The target is an HTH hxlR-type domain-containing protein from Lactobacillaceae.

Target sequence: MKKKRKGGTTMAFEPVDCWIDAGLDSLLGKWKIPVLIQLRATPVLRFSDLQRALPDVTKKMLTQTLRELAADDLVQRTVYPTVPPKVEYRLTAHGQELIPTLDALHAWGIQHRAHLQASGQRGAGAE

Starting nanobody, numbered sequentially along the chain: QVQLQESGGGSVQAGGSLKLSCAASGRLSDLYTLGWFRQAPGQDREFVATILSDGLAFYADSVKGRFTISRDNAKNTGYLQMNSLKPEDTAVYYCAAGPDVYDFDEDDYDYWGQGTQVTVSS

Backbone model:
Amino acid sequence: MKKKRKGGTTMAFEPVDCWIDAGLDSLLGKWKIPVLIQLRATPVLRFSDLQRALPDVTKKMLTQTLRELAADDLVQRTVYPTVPPKVEYRLTAHGQELIPTLDALHAWGIQHRAHLQASGQRGAGAE
Amino acid sequence: QVQLQESGGGSVQAGGSLKLSCAASGRLSDLYTLGWFRQAPGQDREFVATILSDGLAFYADSVKGRFTISRDNAKNTGYLQMNSLKPEDTAVYYCAAGPDVYDFDEDDYDYWGQGTQVTVSS
């Protein structure tokens, strides 16, 4: 989306396209990252396990979160033919590839919080 | 919001057949599973059958081979065909619907019908 400013000069620099939006769209939402972290820590979980691990989540929000993660091929749902049937969740292979990126962001977040505290800047969140 | 209404219950001799219907008065989407449960007097409610939005069906061992669950999404209706009925099939039958992300036991259905009585005479 580059256009010449009306009545002005062209930009002095060339803006870059940002592809982070594609990744962030799959991660936006209060519960997506928390669910992915639970499945990183425990490879196979059921809906009730996730509720227990995330005590502030409602059934409605967890339902929507799992549907969105499955639609983006980050989480896999498996139905086992017991009586009644049982459902398990795990990271997909594609979801597993996301984990190093989340780990890197976590590491930077720790450094960022420490930097803001040392410099007196706000934005260190709850810490 | 979904409301469910069962119909097709009644009395039949052992060996007979009945077909139950479950009409939804709200939109059932591809994201909902339909189930049937039953409760005999003095007993806990028990799972009978469930059908996923893609048509895959699961049955309690006590009804396998005799009962068939189906759904018609265009008519917003589920069905339970009950053949070779036995006196032990006598119960109130409940239709239920829940999100496809839950397990399929009794606590995992958000919407329930009022129930329809099925009585099988020996």

Every structure and change in binding described here comes from a model's prediction for each variant, and none is measured.

## Variant 1: Leu31, Asp100 and Tyr102

Should Leu31→Ile, Asp100→Gly and Tyr102→Asn be made in the binder, recognition of the target is predicted to deteriorate. The replacements reshape a hydrophobic side chain in CDR1 and take a charge and an aromatic ring from CDR3. Neither sequence docks convincingly, so no contact explains the loss. The starting nanobody remains the template, the best design so far.

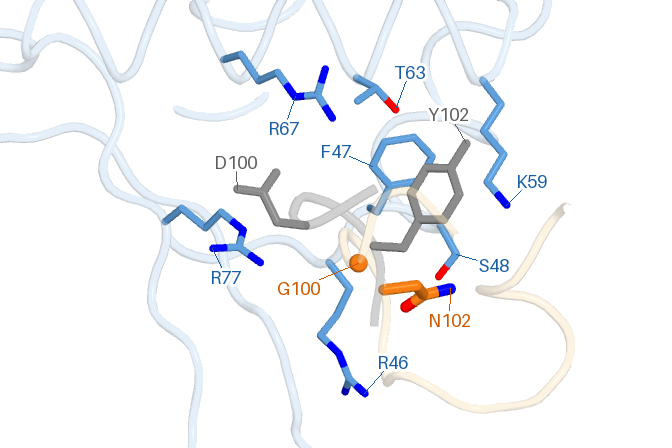
Tyr102→Asn and Asp100→Gly near target Phe47, Lys59, Arg67 and Arg77, with old side chains gray, new ones orange and target residues blue. The close-ups each come from a single predicted structure, whose polar contacts are dashed; the text counts only contacts that most of the models share.

## Variant 2: Phe58, Val101 and Asp105

Combining Phe58→Asp in CDR2 with Val101→Met and Asp105→Leu in CDR3 is likely, relative to the template, detrimental to binding. An aromatic ring gives way to an acid, and CDR3 gains hydrophobic bulk. The placement on the target is still uncertain, and the three effects cannot be separated.

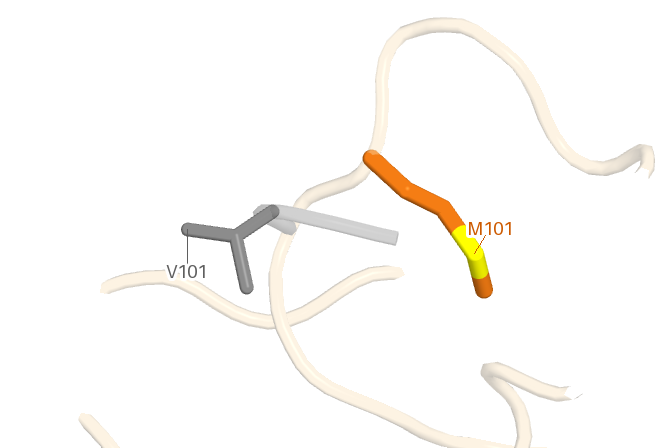
Val101→Met, with the old binder laid onto the new pose and no target residue close enough to draw.

## Variant 3: Phe58

Once Phe58→Ser is adopted, the binder is expected to hold the target more loosely. Without a reliable pose there are no contacts to compare, but this lone replacement suggests that the ring supplies something a small polar side chain cannot. Phe58 stays.

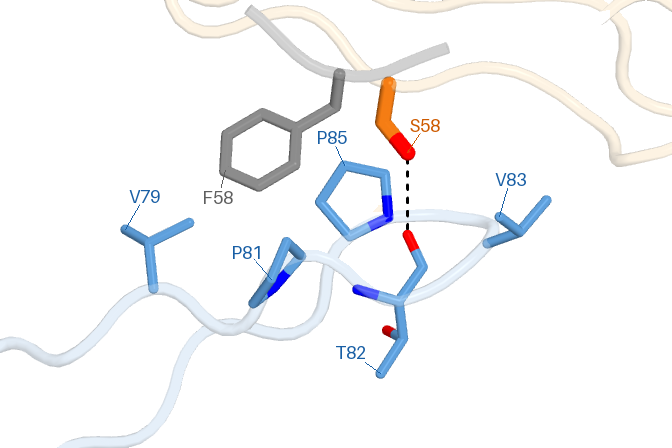
Phe58→Ser beside target Val79, Pro81, Thr82, Val83 and Pro85.

## Variant 4: Tyr109

Should Tyr109→Ile be made in CDR3, predicted recognition improves. The nanobody now settles into a credible pose, yet Ile109 has no persistent contact with the target. The benefit is presumably indirect, perhaps through the way a smaller, branched side chain lets the loop fold. This variant becomes the template.

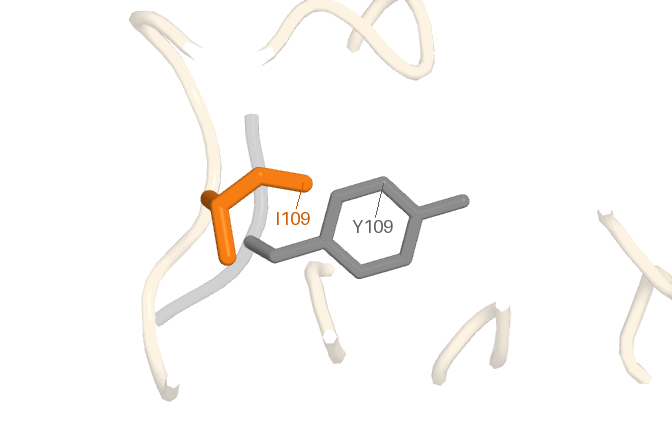
Tyr109→Ile, with no target residue close enough to draw.

## Variant 5: Phe104

Phe104→Leu is likely detrimental to binding. In the template this CDR3 ring only grazes target Pro84 and Pro85, but with leucine the pose becomes uncertain again. So light a contact hardly explains that, and the ring may also support its own loop. Phe104 is retained.

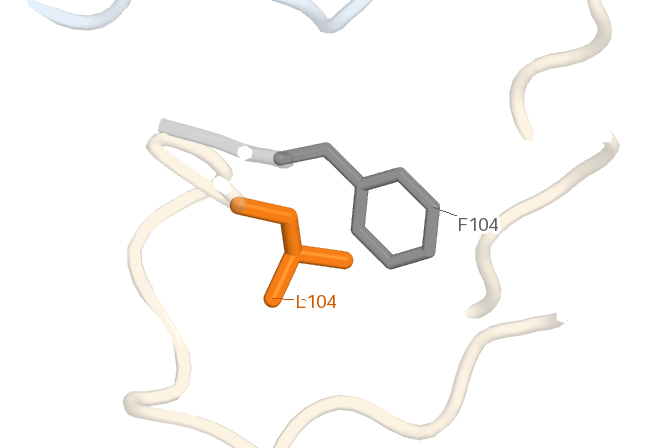
Phe104→Leu, with no target residue near enough to show.

## Variant 6: Leu56

With Leu56→Arg adopted in CDR2, the modelled binder grips the target more tightly. The leucine has no lasting contact, whereas the arginine packs against Val79 on a target strand. It also brings a positive charge close to target Arg77, which would ordinarily be a cost. I infer that the reach of its long aliphatic stem outweighs the repulsion. Arg56 joins the template.

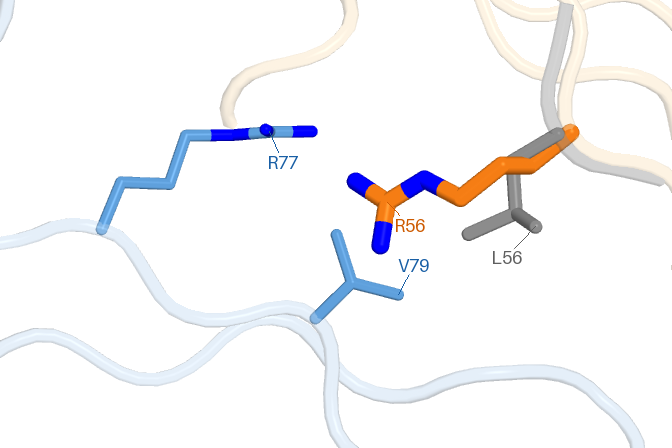
Leu56→Arg beside target Arg77 and Val79.

## Variant 7: Leu52

Should Leu52→Ile be made in CDR2, recognition is predicted to continue essentially unaltered. Both isomers lie against target Val79, so this contact seems to tolerate either branching pattern. Binder Arg56 is no longer close to target Arg77, but that brings no evident gain. The template keeps Leu52.

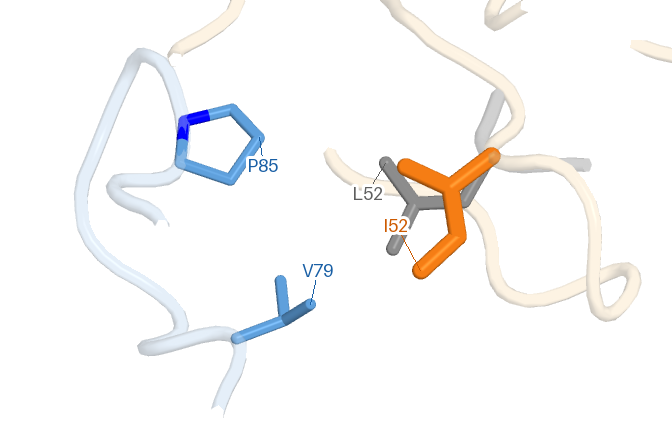
Leu52→Ile near target Val79 and Pro85.

## Variant 8: Asp100

Asp100→Ile is likely to be severely detrimental to binding. In the template this CDR3 aspartate forms a salt bridge with Arg67 on a target helix, packs against target Arg77 and hydrogen-bonds to it through the backbone. With isoleucine, the model no longer places the binder reliably. A hydrophobic side chain cannot answer the charge of these arginines, so the acid appears to be an anchor, and it stays.

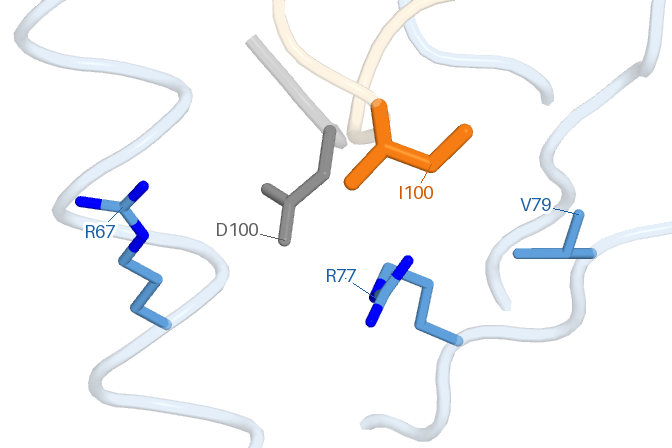
Asp100→Ile near target Arg67, Arg77 and Val79.

## Variant 9: Pro99, Val101, Tyr102 and Asp103

Once Pro99→Asp, Val101→Thr, Tyr102→Gln and Asp103→Gly are adopted together in CDR3, the binder is predicted to bind more tightly. Where Pro99 only brushes target Arg67, Asp99 forms a salt bridge with it. Threonine, nearly the same shape as valine, preserves the packing of position 101 against target Phe47, Thr63 and Arg67 and the backbone hydrogen bond to Tyr89, while adding a hydrogen bond to Thr63. Gln102 still lies against target Phe47, and hydrogen-bonds to Lys59 where the tyrosine simply packed.

There are costs too. Asp103 has a salt bridge with target Arg46 and a hydrogen bond to the backbone of Val87, whereas glycine only skims residues 85 to 87. Elsewhere, binder Phe104 gains packing against target Pro85, and binder Phe58 loses it against Val79. The new polar contacts plausibly outweigh the losses, though no single replacement can take the credit. All four are carried forward.

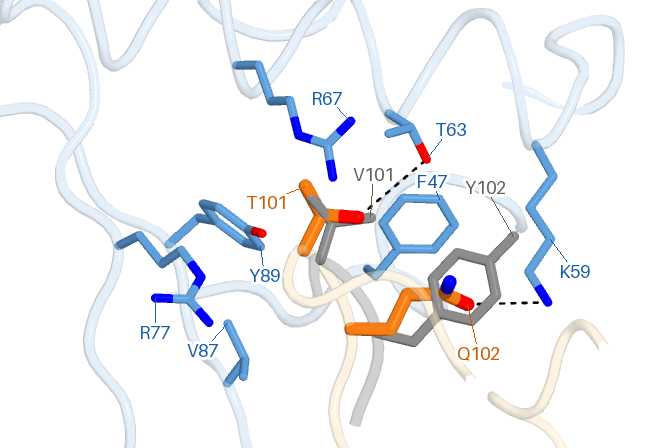
Val101→Thr and Tyr102→Gln among target Phe47, Lys59, Thr63, Arg67 and Tyr89.

## Variant 10: Thr101, Gln102 and Glu106

Should Thr101→Val, Gln102→Arg and Glu106→Pro be made in CDR3, predicted recognition deteriorates. Val101 gives up the hydrogen bond to target Thr63 and the packing against Arg67. Arg102 stays against target Phe47 but hydrogen-bonds to Thr63 instead of Lys59. Neither residue at 106 engages the target consistently.

Binder Asp110 also loses its salt bridge with target Lys59, and binder Arg56 its packing against Val79. Another positive charge near Lys59 may be unwelcome, though the proline could equally disturb the loop. The template is unchanged.

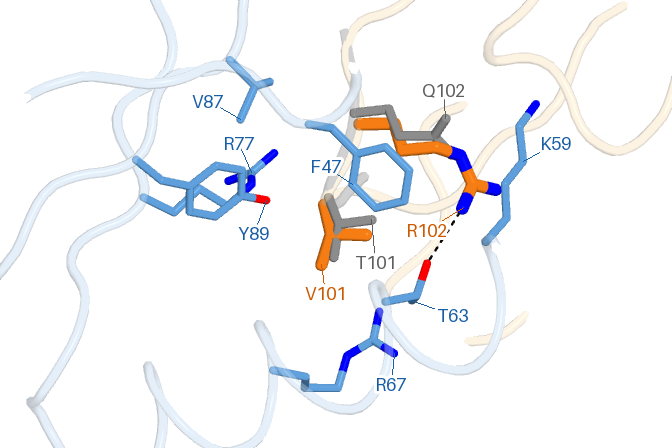
Thr101→Val and Gln102→Arg near target Phe47, Lys59, Thr63 and Arg67.

## Variant 11: Leu31, Tyr32, Thr101 and Gln102

The set Leu31→Asp, Tyr32→Asp, Thr101→Val and Gln102→Tyr is likely detrimental relative to the template. In CDR1, Asp31 keeps the leucine's packing against target Arg67 and adds a salt bridge, while position 32 has no stable contact in either form. In CDR3, the return to valine and tyrosine preserves packing but removes the hydrogen bonds to target Thr63 and Lys59. Those losses may outweigh the new bridge, although removing Tyr32 could also matter. None of these replacements is taken forward here.

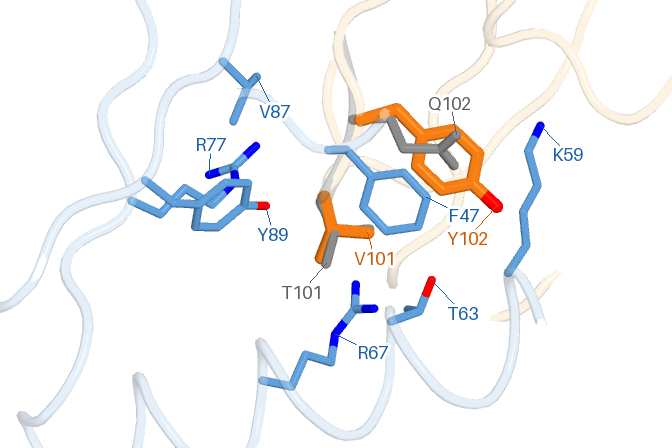
Thr101→Val and Gln102→Tyr near target Phe47, Lys59, Thr63 and Arg67.

## Variant 12: Thr33

Once Thr33→Asp is adopted in CDR1, the binder is expected to hold the target more tightly. Neither side chain makes a sustained contact, so the interface offers no direct explanation. Extra negative charge may suit this basic target surface at longer range, or the aspartate may help arrange the loops. Asp33 enters the template.

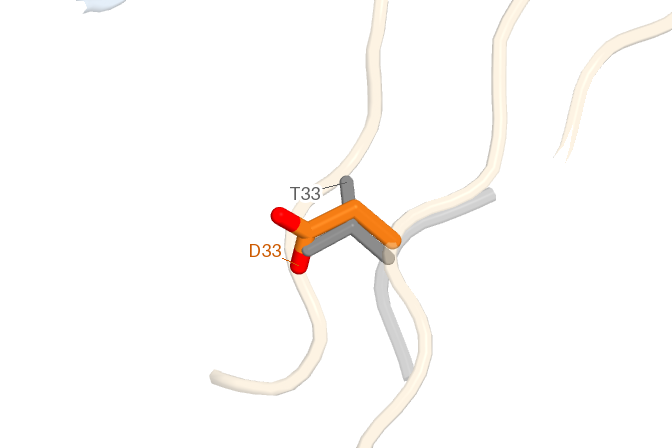
Thr33→Asp, with no target residue close enough to draw.

## Variant 13: Phe58, Asp99, Asp100 and Asp105

Should Phe58→Trp, Asp99→Ser, Asp100→Asn and Asp105→Asn be made, recognition is predicted to deteriorate sharply. Trp58 keeps the packing against target Pro81 and Pro85 and adds a hydrogen bond to the backbone of Thr82. Binder Leu31 gains a backbone hydrogen bond to target Arg67, and position 105 remains at the fringe of the target's proline-rich loop.

The conspicuous loss is at target Arg67, where the salt bridges from both 99 and 100 disappear. Ser99 offers only a hydrogen bond, and Asn100 retains just the backbone bond to target Arg77. Together with Asp100→Ile, this suggests that the charge itself matters, although the tryptophan's effect is not isolated. The template stands.

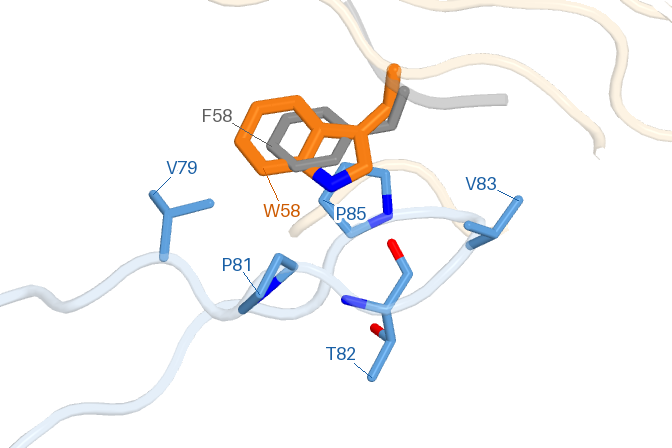
Phe58→Trp beside target Val79, Pro81, Thr82, Val83 and Pro85.

## Variant 14: Leu31, Leu34 and Gly98

Leu31→Asp and Leu34→Val in CDR1, with Gly98→Ala in CDR3, are likely beneficial for binding. Asp31 again adds a salt bridge to its packing against target Arg67, this time with Thr101 and Gln102 left in place. Positions 34 and 98 have no regular contact before or after, and binder Thr101 loses its packing against target Thr63. The bridge is the most visible source of the gain, but the other replacements could adjust how the loops sit. All three pass into the template.

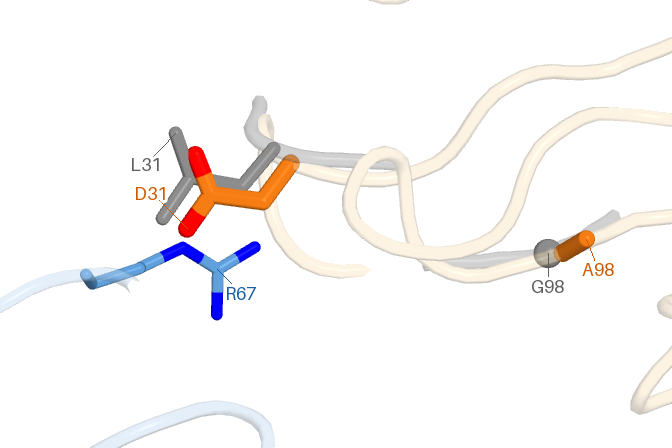
Leu31→Asp and Gly98→Ala, with target Arg67.

## Variant 15: Gln102

With Gln102→Leu adopted in CDR3, the modelled binder holds the target more loosely. In this template glutamine only packs against target Phe47, while leucine packs against both Phe47 and Lys59. The added contact therefore does not account for the result. A neutral polar side chain may simply be more comfortable beside the lysine's charge. Gln102 stays.

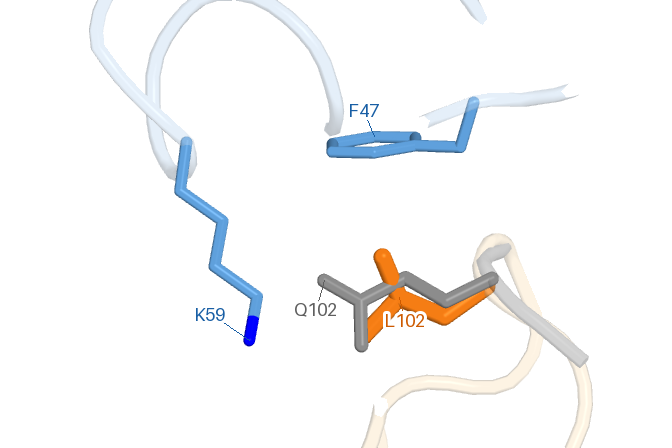
Gln102→Leu beside target Phe47 and Lys59.

## What the target asks of a binder

The best design overall is variant 14, with a confidently modelled interface and far better predicted binding than the starting nanobody.

Final sequence: QVQLQESGGGSVQAGGSLKLSCAASGRLSDDYDVGWFRQAPGQDREFVATILSDGRAFYADSVKGRFTISRDNAKNTGYLQMNSLKPEDTAVYYCAAADDTQGFDEDDIDYWGQGTQVTVSS

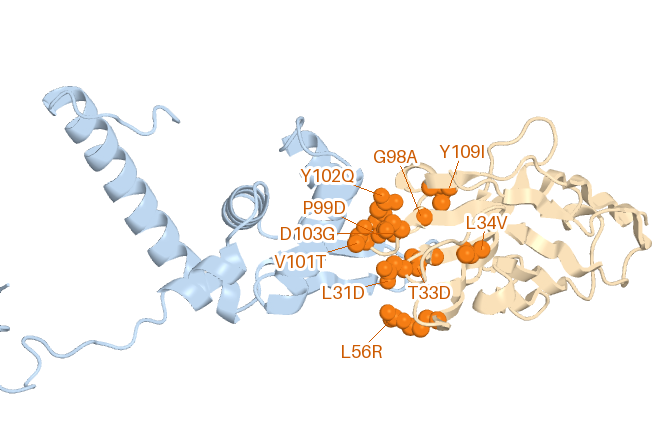
The final complex, with the target pale blue, the binder pale orange and side chains that differ from the start as orange spheres.

The predictions favor acids facing the target's basic residues. Binder Asp31, Asp99 and Asp100 converge on target Arg67, with Asp100 the best-supported anchor. Binder Asp105 and Asp108 pair with target Arg46, and Asp110 with Lys59, although none of these is tested alone.

Beside target Phe47, the favored combination is a compact threonine at binder position 101, bonded through the backbone to target Tyr89, and a neutral, polar glutamine at 102. The target's loop from Pro81 to Pro85 is met by aromatic rings, binder Phe58, Phe104 and framework Phe47, with help from Thr50. Target Val79 is best reached by the long side chain of binder Arg56. Ile109 and Asp33 are also favored, apparently for indirect reasons.

The predictions argue against neutralizing the acids around target Arg67, exchanging the binder's rings at 58 and 104 for smaller side chains, or making position 102 hydrophobic, even when that adds packing.